# Side-chain swaps in a minibinder against a response regulator

The target is a response regulator from Alphaproteobacteria, or possibly one domain of it.

Target sequence: MPDPDHSGVTEMSAALRILIVEDEPLIAMDMEMMLQDAGHQVVGEATTVFEVKRLLSGPQPDLACVDMQLADGSSGIDACRAILGQWPDTVVVFITANPSMIPEDFAGGHGVIPKPFSQGGFLAAIEYLCQGITDPPPDMDVPSSLQATPAFARKWQDT

The binder is a helical miniprotein of 64 residues.

Starting binder sequence: YYYYYFFYYYNLLEPENQRRYLRLFEMIERLYRDGRFSRREYDYTMERLIAMMEAAYERQRRRR

Predicted complex (target, then binder):
């Protein structure tokens, strides 16, 4: 079997290195399992902006899944800003029960996945983002489970 | 307690959801057994799991 650090399990898509920023253990475990089953690698997890900032000294992920409400009064908006400040090329997708709380400019973020999500919906959103990251433009329509932002389209329009 | 409600919804769910939630259930049990969850974290997380399973069952019913 391929090395999980660099190889997808079997599929057409490349494996992503994914950071999970989520303070609810059940949701983090759920996302990690779905991502791993799809052939991606979860390279880090954080529950607060402080923990995110500790990870910034390490390797850059391709994608960060960032919950809007985090532990210790932390905000997903602040986590997104910290991530993009250190890793401008990392794609950030917000995970939220309340998308209306995200600023109109999305704090530079690249997409929104509403909670609750089905397994199929979550993985479709991740596949769309994966294609935009690894082999743009995506060869699928934006799934209904994802609101892609203008910042995401700009990543592949400039190349 | 949680075994009863877990398996009640587990048996009502479609196979993909059965696999999904069984893996989560087993992971929560392991985290608690290994001392990585406090009793309060275990209780909260199990209650959340069962609520997610109930919501998933309601969505299955509405697709009829």
């Amino acid at each position: 079997m391929p090395d999980p650090d660099h190889s997808g399990v079997t599929e057409m898509s490349a494996a992503l290195r994914i950071l999970i920023v989520e303070d609810e253990p059940l949701i983090a475990m759920d996302m990690e399992m779905m991502l791993q089953d799809a052939g991606h690698q979860v390279v880090g997890e954080a529950t607060t902006v402080f923990e995110v900032k500790r990870l910034l000294s390490g390797p850059q992920p391709d994608l960060a899944c960032v919950d809007m409400q985090l532990a210790d009064g932390s905000s997903g908006i602040d986590a997104c800003r910290a991530i993009l400040g250190q890793w401008p090329d990392t794609v950030v997708v917000f995970i939220t029960a309340n998308p209306s709380m995200i600023p109109e400019d999305f704090a530079g973020g690249h997409g929104v996945i509403p909670k609750p999500f089905s397994q199929g919906g979550f993985l479709a959103a991740i596949e769309y983002l994966c294609q935009g990251i690894t082999d743009p433009p995506p060869d699928m329509d934006v799934p209904s489970s994802l609101q892609a932002t203008p910042a995401f389209a700009r990543k592949w329009q400039d190349t | 307690y949680y075994y009863y409600y877990f398996f009640y919804y587990y048996n009502l769910l479609e196979p993909e959801n059965q696999r999904r939630y069984l893996r989560l259930f087993e992971m929560i049990e392991r985290l608690y057994r290994d001392g990585r969850f406090s009793r309060r974290e275990y209780d909260y997380t199990m209650e959340r799991l069962i609520a997610m399973m109930e919501a998933a069952y309601e969505r299955q019913r509405r697709r009829r």

The site on the target spans a helical stretch from P25 to D37, the loop residue E24 just before it, and a second segment from P116 to G120. It mixes hydrophobic side chains (L26, I27, M29, M33, M34) with acidic ones (E24, D30, E32, D37).

Every structure and effect described here comes from computer prediction, not measurement. Each variant carries swaps in the binder and is compared with the parent, the best design up to that point.

## E16N and F37E

Problem: What follows from E16N in helix 2 and F37E in a loop?

Solution: The variant is predicted to bind worse. In the parent, E16 hydrogen-bonds to target Q119 and F37 rests against target P25. The new placement is uncertain, but asparagine has less reach, and glutamate is probably a poor partner for a proline ring.

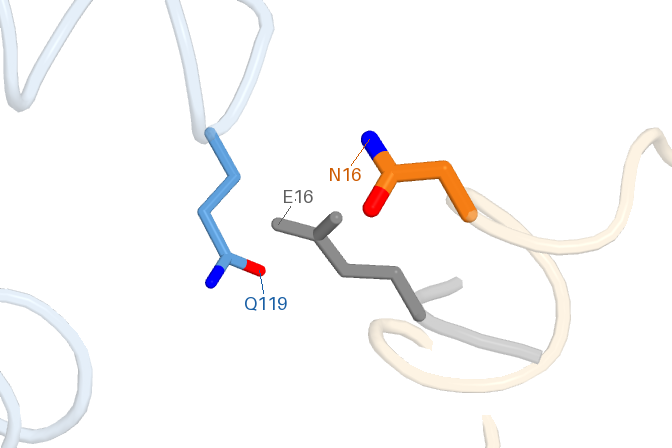
E16N near target Q119, with the old side chain gray, the new one orange and the target blue. These views use one predicted model apiece and draw its polar contacts as dashes; a bond that most other predictions lack is treated as absent in the text.

## R23H, L24S, L31K and R48H

Problem: How does the binder fare with R23H, L24S and L31K in helix 2, plus R48H in helix 3?

Solution: Computed binding goes down. The parent's R23 and R48 form salt bridges with target D37 and E24, its L24 lies against target L26, M29, D30 and M33, and its L31 meets target M29. No reliable structure emerges, though trading both leucines for polar residues plausibly weakens the hydrophobic contact.

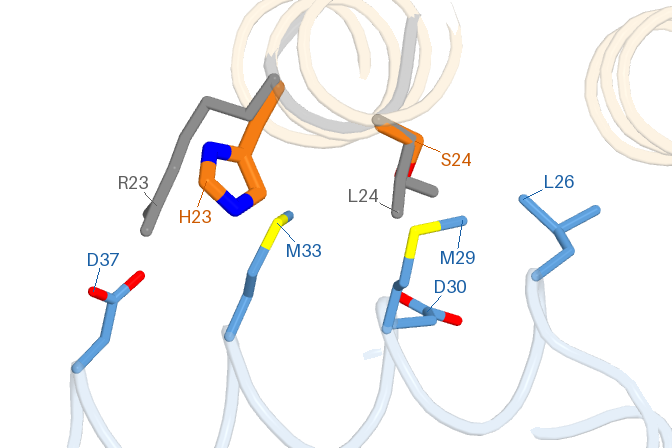
L24S and R23H overlaid on the parent's pose, with target L26, M29, D30, M33 and D37.

## I28V and M52L

Problem: What is the effect of I28V in helix 2 with M52L in helix 3?

Solution: The predicted effect is negative. Binder I28 only grazes target L26 and M29, while M52 sits against target L26. Both swaps stay hydrophobic, so shape may matter here, but the variant's pose is too uncertain to tell.

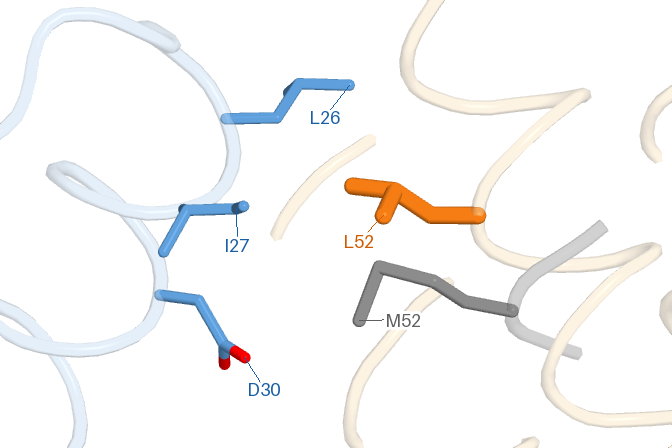
M52L beside target L26, I27 and D30.

## Y21F, M27R, R36V and T45N

Problem: What happens with Y21F and M27R in helix 2, R36V in a loop and T45N in helix 3?

Solution: The set is predicted to stabilize the complex. Binder R27 keeps the methionine's contacts with target M29 and M33 and adds a salt bridge to target E32. Arginine suits such a spot, with a hydrocarbon stem for the methionines and a charged tip for the acid.

That bridge may outweigh two losses: N45 only brushes target P25 and L26, where threonine sat against L26, and binder F37 leaves P25. Positions 21 and 36 make no lasting contact. No swap is tested alone, and all four carry forward.

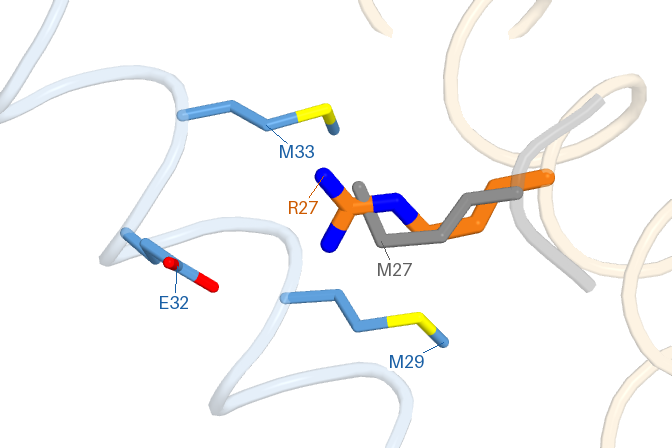
M27R with target M29, E32 and M33.

## R23Y, N45V, R48P and R59D

Problem: How does R23Y in helix 2 combine with N45V, R48P and R59D in helix 3?

Solution: This variant is predicted to bind worse. It removes the arginines that pair with target D37 and E24, along with R59, which touches target S118, and the lightly engaged N45. Its placement is unresolved, and proline may also disrupt helix 3.

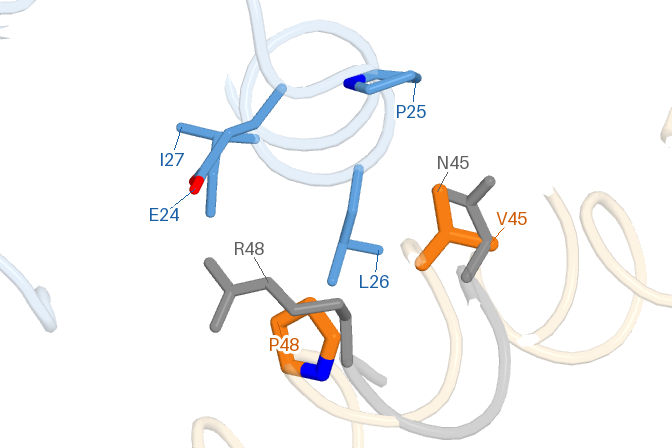
R48P and N45V near target E24, P25, L26 and I27.

## R20L, L22I, V36R and N45Y

Problem: What comes of R20L and L22I in helix 2, V36R in a loop and N45Y in helix 3?

Solution: Computed binding drops sharply, leaving no dependable pose. The parent's R20 forms a salt bridge with target D30 and a hydrogen bond to the backbone of target F117, and leucine can make neither. That is the likeliest cause, since the other three positions have little or no contact.

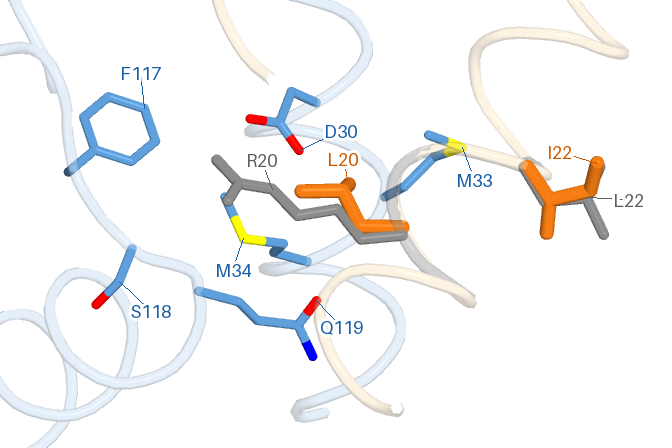
R20L and L22I overlaid on the parent's pose, with target D30, M33, M34 and F117 to Q119.

## E16R and R48K

Problem: What do E16R in helix 2 and R48K in helix 3 do together?

Solution: They are predicted to diminish binding. In the parent, E16 lies against target Q119 and R48 pairs with target E24. One swap reverses a charge, while the other keeps it on a shorter side chain. With the pose in doubt, this variant alone cannot separate their effects.

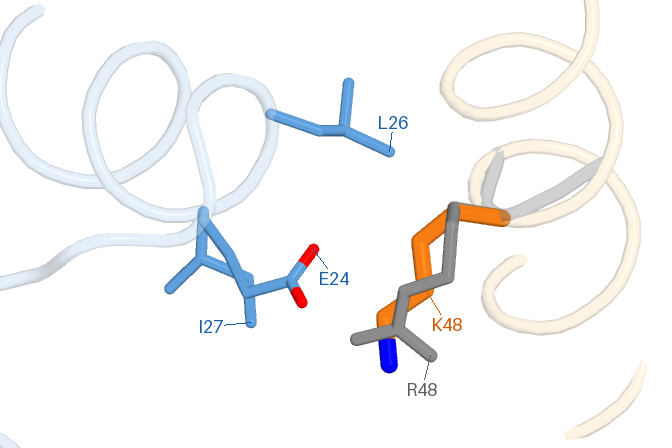
R48K overlaid on the parent's pose, with target E24, L26 and I27.

## L22I and A55V

Problem: How does the binder respond to L22I in helix 2 and A55V in helix 3?

Solution: Computed binding goes up. Binder A55 has no lasting contact, but the larger valine reaches target P116, whose ring offers a nonpolar surface. Position 22 stays out of the interface, so valine is the more likely contributor. Both swaps join the parent.

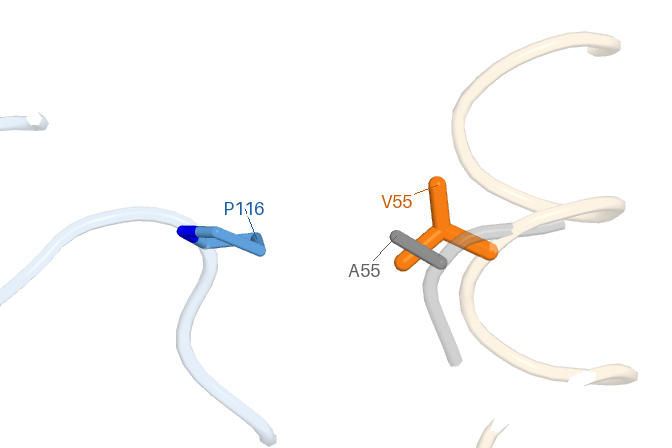
A55V next to target P116.

## R23E, R48Q, L49P and V55I

Problem: What results from R23E in helix 2 with R48Q, L49P and V55I in helix 3?

Solution: The variant is predicted to bind far worse, and its position cannot be trusted. R23E puts an acid where arginine paired with target D37, and R48Q removes the charge facing target E24. L49P replaces a contact to target L26 with a helix breaker. These probable penalties obscure whatever V55I does at target P116.

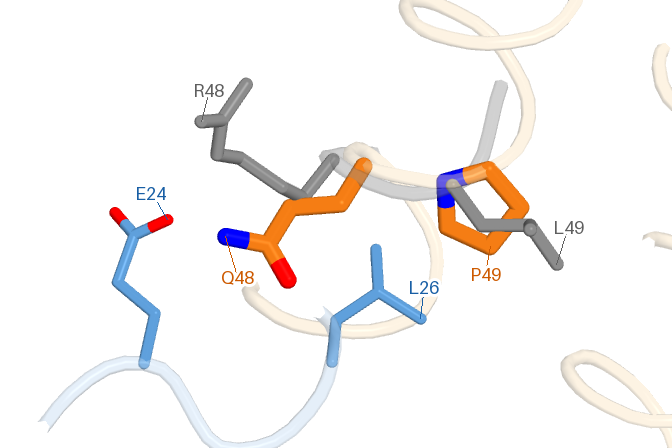
R48Q and L49P overlaid on the parent's pose, with target E24 and L26.

## R23V and N45M

Problem: What is the outcome of R23V in helix 2 and N45M in helix 3?

Solution: The predicted effect is strongly negative. The parent's R23 lies along target M33 and pairs with target D37, a role for which valine lacks both length and charge. Methionine might also crowd target P25 and L26, which N45 only skims, but no firm pose shows this.

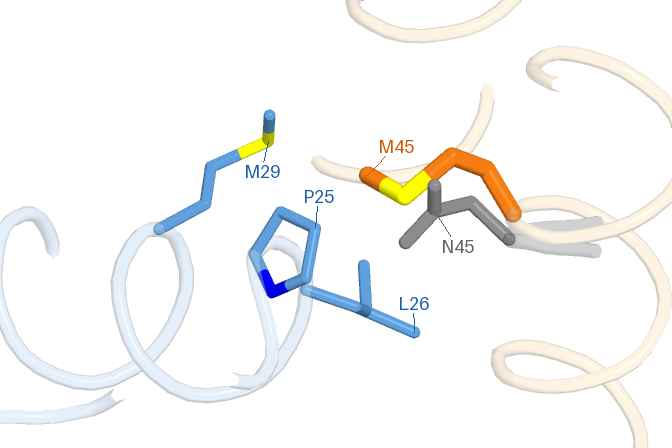
N45M near target P25, L26 and M29.

## Y1N and R48K

Problem: What happens when Y1N at the binder's N-terminus accompanies R48K in helix 3?

Solution: The pair is predicted to boost binding greatly. Binder K48 gives up the arginine's salt bridge to target E24 and settles against target L26 and I27, presumably through its hydrocarbon stem. Binder Y44, already hydrogen-bonded to E24, now also leans against it.

Position 1 has no lasting contact, so the visible changes center on lysine, though Y1N may contribute. The result also suggests that E16R was the liability in the earlier R48K variant, although the parents differ. Both swaps are kept.

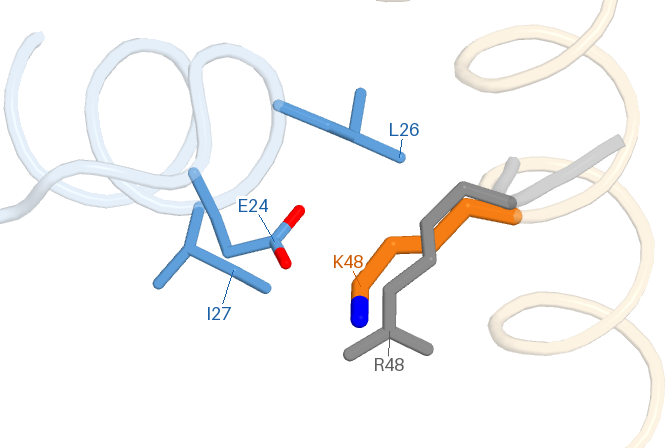
R48K with target E24, L26 and I27.

## R20K, N45Q, K48L and L49F

Problem: How does R20K in helix 2 work with N45Q, K48L and L49F in helix 3?

Solution: Computed binding falls steeply. Lysine keeps the charge of binder R20 but may miss the geometry of its bridge to target D30. The other three swaps all reshape the surface around target L26, where phenylalanine could be too bulky. Without a credible pose, the cause stays open.

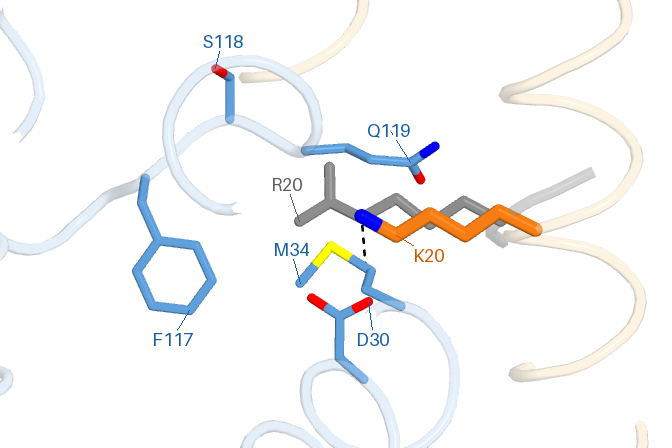
R20K near target D30, M34 and F117 to Q119.

## E16A, R20K, L24I and M52F

Problem: What do E16A, R20K and L24I in helix 2 do alongside M52F in helix 3?

Solution: They are predicted to destabilize the complex severely, and the binder's placement is unclear. E16A trims the side chain touching target Q119, and R20K again alters the partner of target D30. A branched isoleucine and a rigid phenylalanine may fit target L26 less well than binder L24 and M52 do.

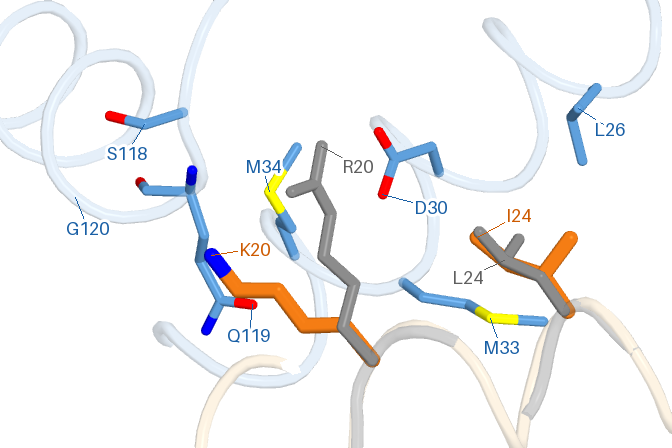
L24I and R20K overlaid on the parent's pose, with target L26, D30, M33, M34 and S118 to G120.

## R23Q, L24F, R27K and L49S

Problem: How does the binder fare with R23Q, L24F and R27K in helix 2 and L49S in helix 3?

Solution: It is predicted to bind much worse. The swaps neutralize the partner of target D37, shorten the partner of target E32, and replace two leucines that touch target L26, one with a ring and one with a small polar group. Any of these could hurt, and the structure is too doubtful to say which.

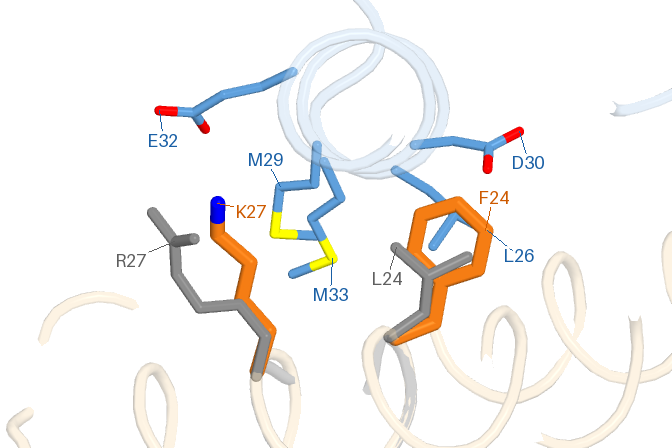
L24F and R27K overlaid on the parent's pose, with target L26, M29, D30, E32 and M33.

## R20L and R27I

Problem: What follows from R20L and R27I, both in helix 2?

Solution: Computed binding goes down a long way. The parent's arginines pair with target D30 and E32, and hydrophobic replacements cannot. No clear pose remains, but the result suggests that these acids favor charged partners despite the methionines around them.

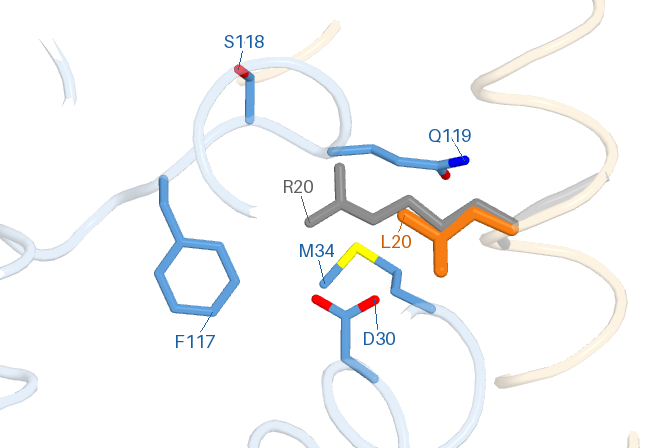
R20L overlaid on the parent's pose, with target D30, M34 and F117 to Q119.

## L24Y and Y44R

Problem: What is the effect of L24Y in helix 2 with Y44R in helix 3?

Solution: The pair is predicted to diminish binding greatly, with no trustworthy placement. Binder L24 nestles among target L26, M29, D30 and M33, where tyrosine is probably too large. Arginine at 44 could in principle pair with target E24, but may not reproduce the tyrosine's hydrogen bond and close fit.

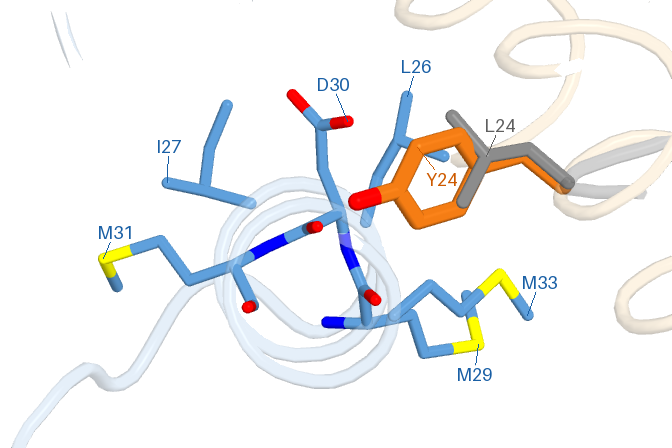
L24Y overlaid on the parent's pose, with target L26, I27, M29 to M31 and M33.

## L31A and F37E

Problem: What comes of L31A in helix 2 and F37E in a loop?

Solution: The predicted effect is large and negative. In this parent, L31 only grazes target M29, and F37 is back against target P25. The pose is unresolved, but losing both may expose this hydrophobic edge of the site or loosen the binder's own fold.

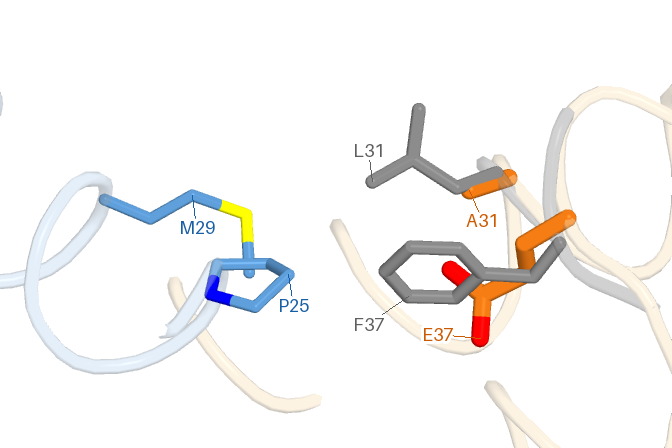
F37E and L31A overlaid on the parent's pose, with target P25 and M29.

## R20H and K48I

Problem: How does the binder respond to R20H in helix 2 and K48I in helix 3?

Solution: Computed binding is much weaker. Binder H20 hydrogen-bonds to target D30 and Q119 and touches target M33, M34 and Q119, but the salt bridge to D30 is gone. Binder I48 keeps target L26 and loses target I27.

Elsewhere, binder M52 gains target D30, while binder E16 leaves target Q119 and binder R27 leaves target M33. The new contacts apparently fail to make up for what the long, charged side chains provide.

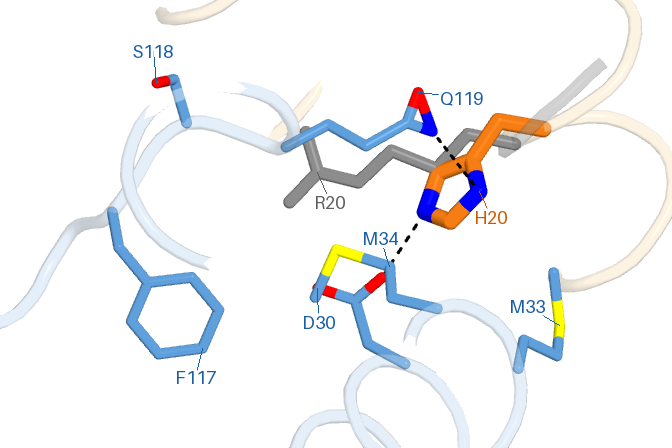
R20H with target D30, M33, M34 and F117 to Q119.

## L31A and Y44E

Problem: What happens with L31A in helix 2 and Y44E in helix 3?

Solution: The swaps are predicted to destabilize the complex strongly. The parent's Y44 hydrogen-bonds to target E24 and rests against it, so glutamate there would probably be repelled. The pose is unreliable, and L31A, which trims a light contact with target M29, may share the blame.

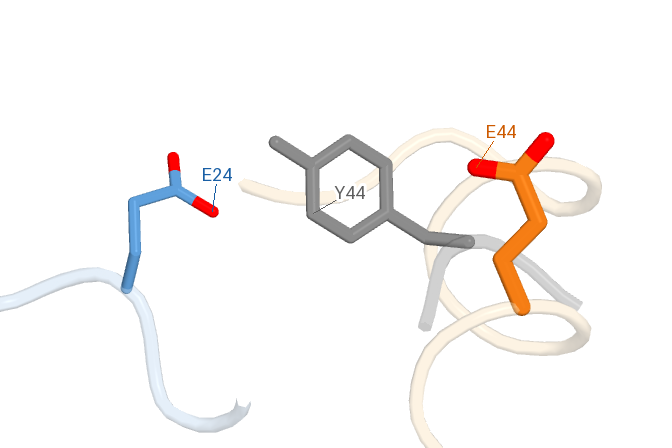
Y44E beside target E24.

## What the predictions favor

The best design is the variant that adds Y1N and R48K, and it also carries Y21F, L22I, M27R, R36V, T45N and A55V. It is predicted to bind far better than the starting design, and its interface is modelled with confidence.

Final binder sequence: NYYYYFFYYYNLLEPENQRRFIRLFERIERLYRDGVFSRREYDYNMEKLIAMMEVAYERQRRRR

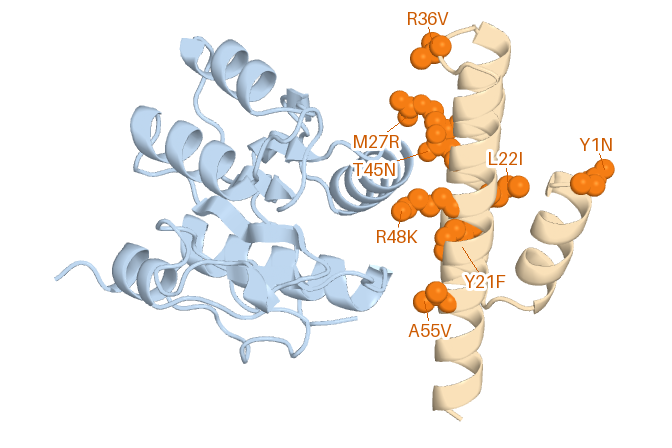
The final complex, with the target pale blue, the binder pale orange and side chains that differ from the start as orange spheres.

Because swaps always come in groups, the preference at any one position is an inference. On helix 2, the predictions favor arginines at binder positions 20, 23 and 27, paired with target D30, D37 and E32, with the latter two also covering the target's methionines. Binder L24 fills the middle of the site, and binder I28, K48, L49 and M52 join it around target L26.

At the edges, the predictions favor binder Y44 against target E24, F37 against target P25 and E16 against target Q119. A small hydrophobic residue, binder V55, meets target P116, whose backbone accepts a hydrogen bond from binder R59.

The predictions argue against shortening or neutralizing the helix 2 arginines, placing acids opposite the target's acids or P25, and putting proline in helix 3. They also disfavor aromatic or small polar replacements for the leucines around target L26, where even changes of hydrophobic shape appear risky.